Researcher: The target is a bacterial cytidine deaminase: MDRVSKTNYYLDIAQTVLERSTCLRFRFGAIIVKNDSIVSTGYNGAPRGRKNCTDIGSCVCGSGSHGKDSSDACRAVHAEMNCIISATREQMLDSTMYLCGVDAVTGEIINDANSCQTCRRMIINAGISKVVIRSSPTCYVTYNVRDWVLNDDSIGY

The starting design is a 66-residue minibinder: DEDYPGMSEEQFMSLLEILAGMSAEELEEFIQLYKERLEDGELSEKQIMSSAQYQEIKDLLEEAQQ

Computed backbone of the complex, before any changes:
Amino acid sequence: MDRVSKTNYYLDIAQTVLERSTCLRFRFGAIIVKNDSIVSTGYNGAPRGRKNCTDIGSCVCGSGSHGKDSSDACRAVHAEMNCIISATREQMLDSTMYLCGVDAVTGEIINDANSCQTCRRMIINAGISKVVIRSSPTCYVTYNVRDWVLNDDSIGY
Amino acid sequence: DEDYPGMSEEQFMSLLEILAGMSAEELEEFIQLYKERLEDGELSEKQIMSSAQYQEIKDLLEEAQQ
């Protein structure tokens, strides 16, 4: 009988966190872990006002999009921001963020989820060292945040 | 008249450090998302800035826009 790995355990927790998301299109959950302790959690909120993703007829934000306009329109990927707000820099320095997103309609895990430009900047500035993103029920991708500083042209420097 | 008690000093200073390295465009996005979550009632009391804290964020945006 195989015990769940620590990485999949934390990803399962992030996936449970997304159940609180109010977005009708994409639901994201994130946790920050340092020294085997969960220091914060966060999920994305619904679009507000007179329209949400379903009211617009199409979602202008896309999974894996790195544009500001996609983040403003859908707000699907800002679980990271809410996670960071709830912690301190001391708690986040050299920590790992675990992120999971699902399609709110189908329930399927988003296989190409990635942080938006603003969230990546916040993650970098918080001193988080790794981001682990679930890509399927059995797979995940680990990003070394240092690589984002060195190689990611989408941040807009 | 009523003001929120605000984020703890430690949390707020951490947030300020994170935001100080951001472009005006990124700061505008942060502010928009914060306001939307506040108005939707999805922020805990610990995540809600006082008026003074929020003004510091707006000042940071103004500096970035120059």

How does it sit?

Modeller: Two helices lie against the target. Binder I18, M22, F30 and L33 cover a largely nonpolar patch that includes target M81, I85 and M122, while binder glutamates pair with target R48, R75 and R89. Every structure and outcome here comes from a computed prediction, not a measurement.

Researcher: Binder E17 and E39 form salt bridges with target R89 and R48, respectively. Is complex formation favoured by E to A at position 17 with E to D at position 39?

Modeller: Disfavoured, in the prediction, and no reliable pose emerges. Removing one carboxylate and shortening the other's reach may weaken both bridges.

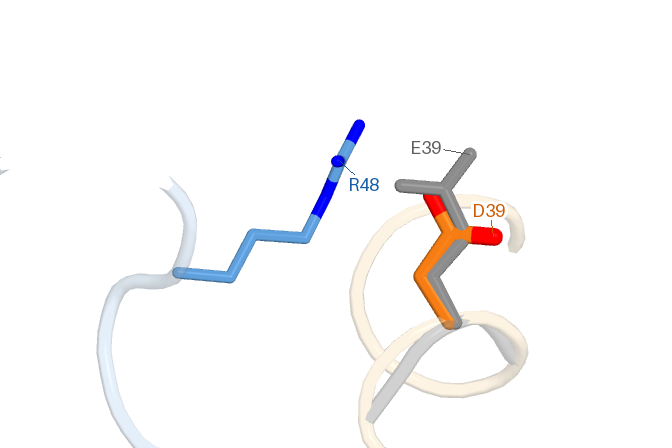
E to D at position 39, overlaid on the parent's pose near target R48, with the old side chain gray, the new orange and the target blue. Each close-up shows one of several predicted models, with close polar atoms joined by dashes; the description keeps to bonds found in a majority of the models.

Researcher: Binder I18 rests against target M122, N125 and A126; binder Q47 touches target I85 and hydrogen-bonds to S86. After I to K at position 18 and Q to Y at position 47, is binding more or less avid?

Modeller: Less avid, the model suggests, with the placement uncertain. Burying lysine's charge could be costly, though the bulky tyrosine may share the blame.

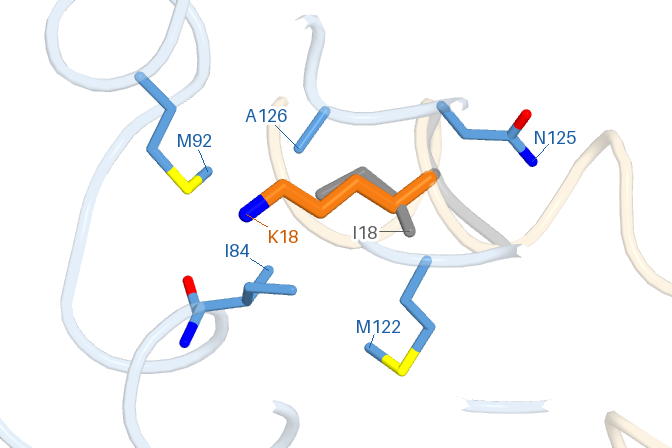
I to K at position 18, overlaid on the parent's pose near target M122, N125 and A126.

Researcher: Binder E10 touches target T88 near E90, and binder E26 meets target Q117, T118 and R121. Would E to K at positions 10 and 26 bind weaker than the parent, or stronger?

Modeller: Weaker is the prediction, without a settled pose. Repulsion between binder K26 and target R121 may outweigh any relief near target E90.

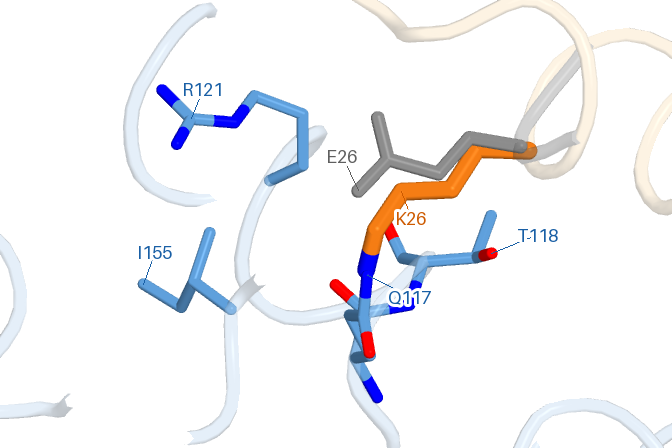
E to K at position 26, overlaid on the parent's pose near target Q117, T118 and R121.

Researcher: Binder E36 pairs with target R75, and E39 with target R48. Is binding better with E to I at position 36 and E to M at position 39?

Modeller: No, it is predicted to be worse, and the mutant cannot be placed reliably. Losing both salt bridges is a plausible cause.

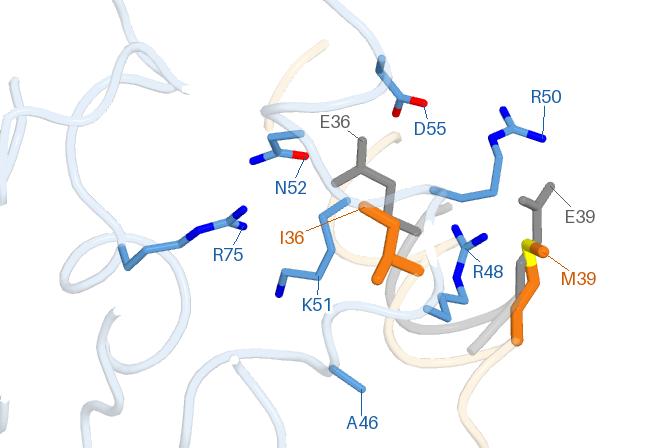
E to I at position 36 and E to M at position 39, with target R48 and R75.

Researcher: Binder L15 only grazes target I85 and M122. What happens with L to A at position 15?

Modeller: Predicted binding deteriorates, leaving the pose unclear. Such light contacts explain little, though leucine may support the binder's own packing.

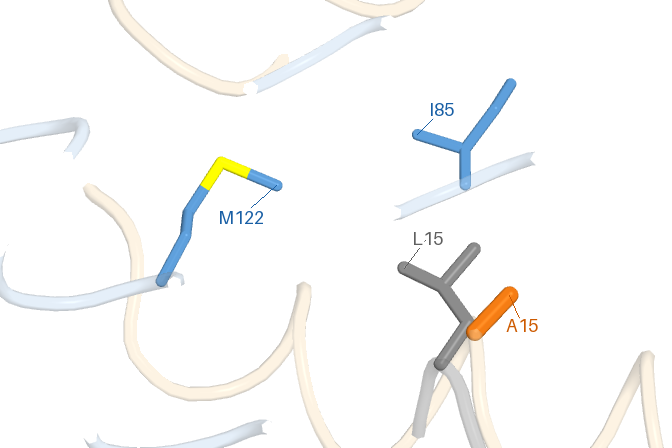
L to A at position 15, with target I85 and M122.

Researcher: Binder R37, on the second helix, touches and hydrogen-bonds to target N82. Which way does binding move with R to M at position 37?

Modeller: Sharply upward in the prediction, making this the parent. The pose shifts, binder M37 nestles against target H78, M81 and N82, and binder E42 gains a hydrogen bond to target H78. A flexible, uncharged side chain seems to suit this partly nonpolar surface.

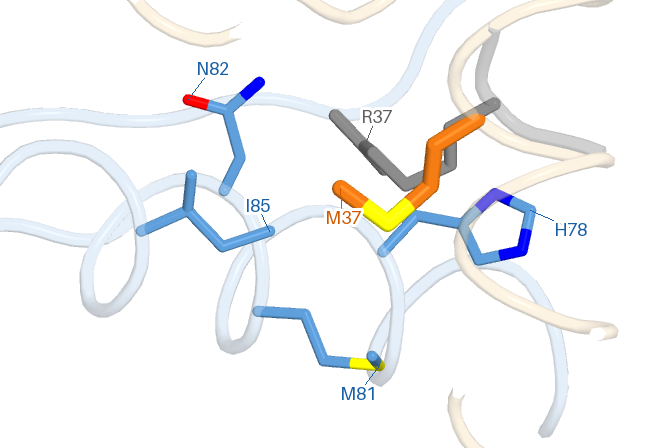
R to M at position 37, with the old binder overlaid on the new pose near target H78, M81 and N82.

Researcher: Binder I18 and F30 both touch target M122, and F30 also meets target M81. Do I to Y at position 18 and F to M at position 30 favour the complex?

Modeller: They are predicted to disfavour it strongly, with no dependable pose. Tyrosine may crowd its site, or methionine may cover less than the ring it replaces.

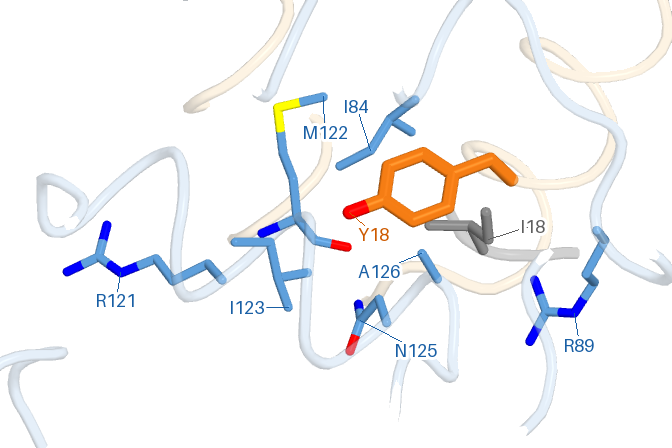
I to Y at position 18, with target R89, M122, N125 and A126.

Researcher: In this parent, binder E39 and I48 only brush the target loop around R48. Would E to K at position 39 with I to M at position 48 bind weaker or stronger?

Modeller: Weaker, the model says. Binder K39 still skims target R48, M48 has no lasting contact, and binder M7 and L33 lose target I85 and T118, respectively. Positive charge may be unwelcome beside that arginine.

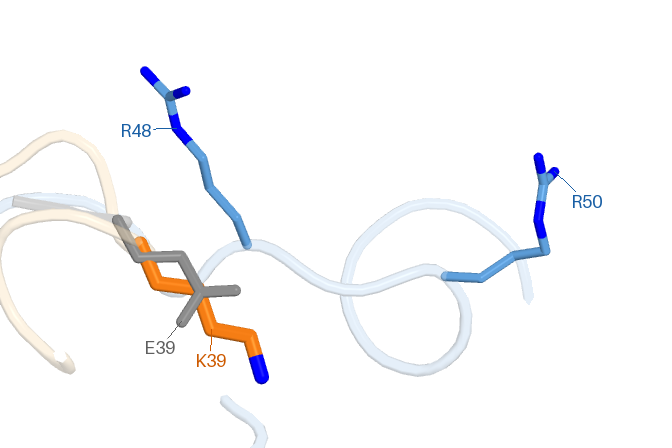
E to K at position 39, with target R48 and R50.

Researcher: Binder L16, on the first helix, has no consistent target contact. Is binding better with L to F at position 16?

Modeller: No, it is computed to be far worse. F16 also stays off the target, yet binder M7 and L33 lose those same contacts, suggesting an indirect effect on how the helices sit.

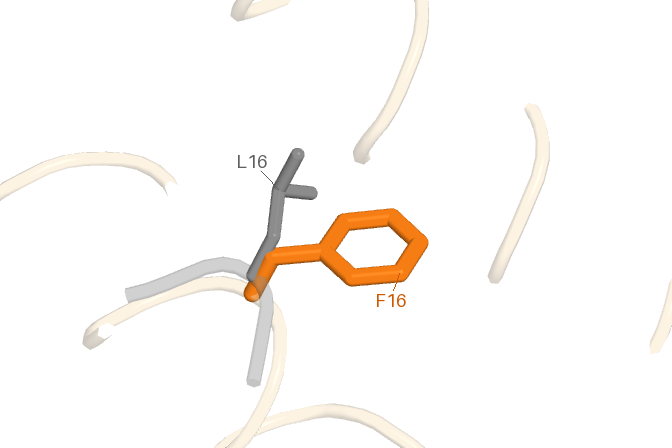
L to F at position 16, with no target residue close enough to show.

Researcher: Binder F30 lies against target M81 and M122, while binder Y34 grazes target I85. What happens with F to Y at position 30 and Y to E at position 34?

Modeller: Modelled binding deteriorates greatly, and the pose is unresolved. Both edits bring more polarity to a greasy surface, so either could be responsible.

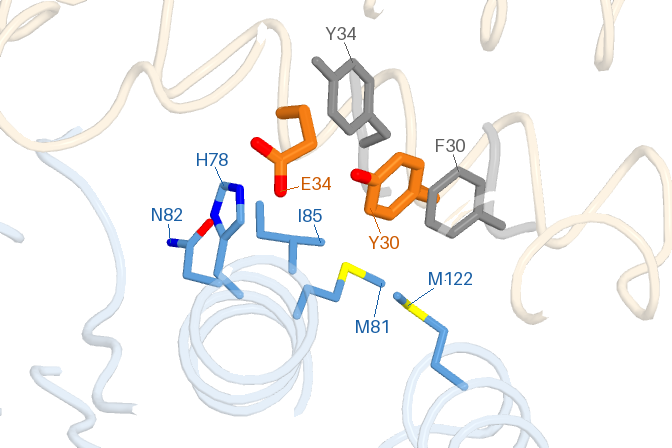
F to Y at position 30 and Y to E at position 34, with target M81, I85 and M122.

Researcher: Binder L33 touches target V77, M81 and T118, while L16 remains off the interface. Which way does binding go with L to W at position 33 plus L to F at position 16?

Modeller: Upward, by prediction, and both edits enter the parent. In a shifted pose, binder W33 spans target H78, M81, N82 and I85, and binder L15 and F30 settle against target I85. Since F16 is harmful alone and still makes no steady contact, tryptophan's broad ring probably supplies the gain.

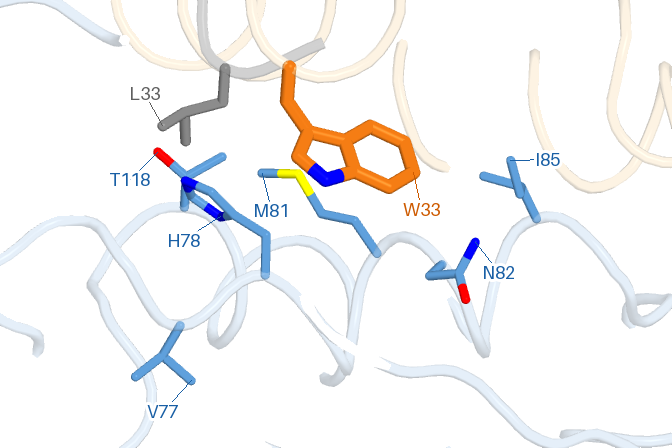
L to W at position 33, with target H78, M81, N82 and I85.

Researcher: Binder L15 now rests on target I85, and binder E39 pairs with target R48. Is the complex favoured by L to D at position 15 with E to W at position 39?

Modeller: Heavily disfavoured in the model, with no trustworthy placement. A charge facing isoleucine and a lost salt bridge could both contribute.

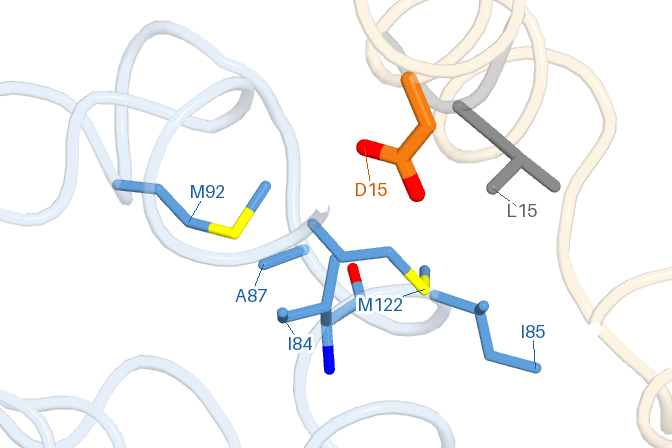
L to D at position 15, overlaid on the parent's pose near target I85 and M122.

Researcher: Binder D1 has no stable target contact. After D to G at position 1, is binding more or less avid?

Modeller: Much less avid, as computed, and the pose becomes uncertain. The contacts do not explain this.

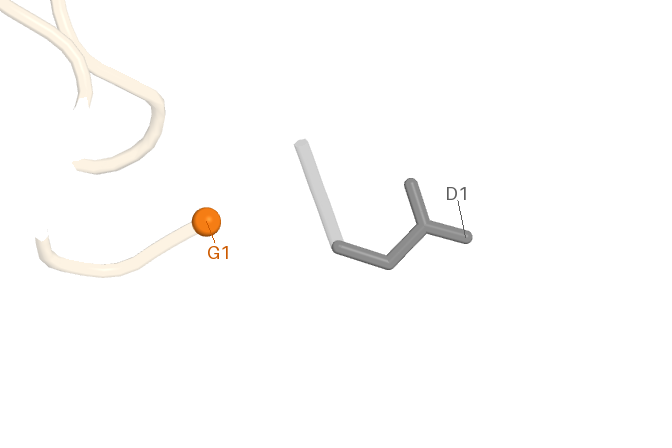
D to G at position 1, overlaid on the parent's pose with no target residue nearby.

Researcher: Binder Q32 likewise lacks a steady partner. Would Q to E at position 32 together with D to G at position 1 bind weaker or stronger?

Modeller: Stronger, the model predicts, so both carry forward. Neither new residue holds a target contact. Given the result for G1 alone, E32 appears to make the difference, perhaps through longer-range attraction to target R48 and K51.

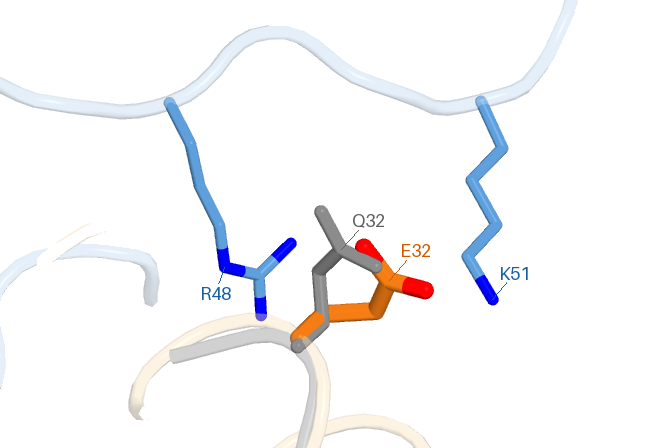
Q to E at position 32, with target R48 and K51.

Researcher: Binder W33 covers target H78, M81, N82 and I85. Is binding better with W to L at position 33?

Modeller: No, far worse in the prediction, without a clear pose. This reversal isolates tryptophan and suggests that leucine is too small to cover the patch in this parent.

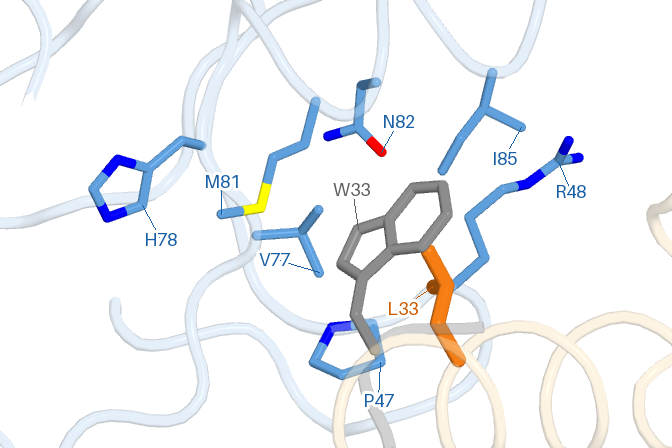
W to L at position 33, with target H78, M81, N82 and I85.

Researcher: Binder E36 leans on target R48, and binder L43 skims target N82 and I85. What happens with E to R at position 36 and L to V at position 43?

Modeller: Expected binding falls steeply. Binder R36 lies against target P47 and R48, while binder V43 makes no steady contact. The adjacent positive charges probably repel, though the smaller valine may also matter.

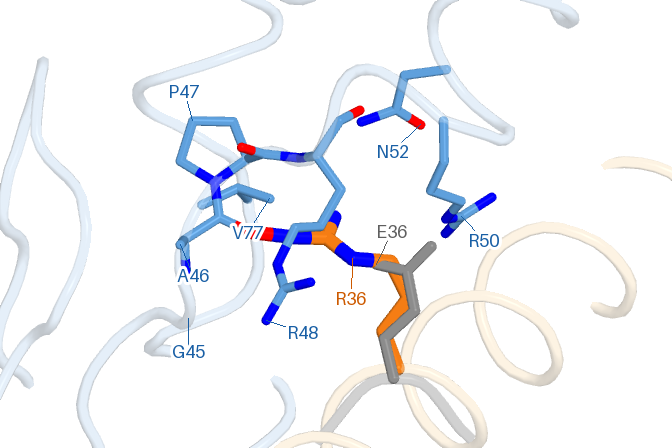
E to R at position 36, with target P47, R48 and R50.

Researcher: Binder E26 touches target T118 and pairs with R121; binder E42 hydrogen-bonds to target Y43. Which way does binding move with E to D at position 26 and E to A at position 42?

Modeller: Downward, as modelled. Binder D26 keeps the salt bridge and hydrogen-bonds to target T118, but binder E29 trades its bond to T118 for a salt bridge with target R75. Binder A42 merely brushes target Y43 and N82. The lost hydrogen bonds may outweigh the gains.

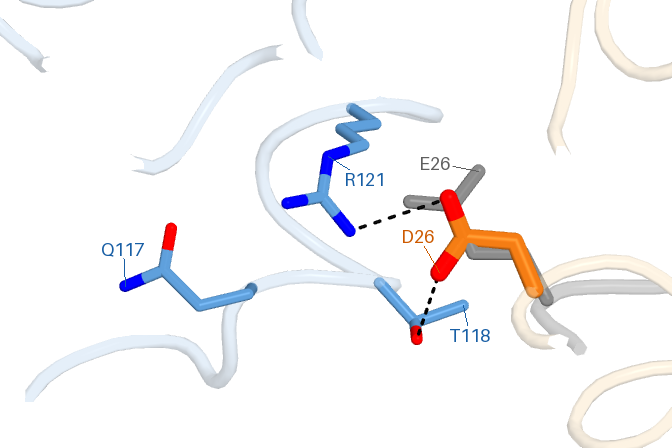
E to D at position 26, with target Q117, T118 and R121.

Researcher: Which design is best overall?

Modeller: The one carrying G1, F16, E32, W33 and M37, predicted to bind far better than the start: GEDYPGMSEEQFMSLFEILAGMSAEELEEFIEWYKEMLEDGELSEKQIMSSAQYQEIKDLLEEAQQ

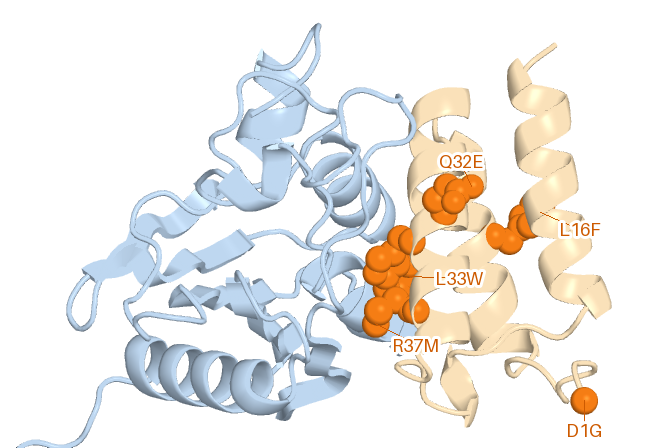
The final complex, with the target pale blue, the binder pale orange and side chains that differ from the start as orange spheres.

Researcher: What does this target want from a binder?

Modeller: The predictions favour a nonpolar centre. The clearest evidence supports a broad aromatic at binder position 33, over target H78, M81, N82 and I85, and methionine rather than arginine at 37. Binder I18, M22 and F30 extend the cover across target M122, and leucine is preferred at 15.

Around that centre they favour acidic and polar groups: binder E17, E26 and E36 facing target R89, R121 and R48, respectively, with hydrogen bonds from binder E29, E42 and Q47. They discourage positive charges beside those arginines and added polarity in the centre, although that evidence comes from paired edits. Binder positions 1, 16 and 32 also affect predicted binding without steady target contacts, so edits there need judging in combination.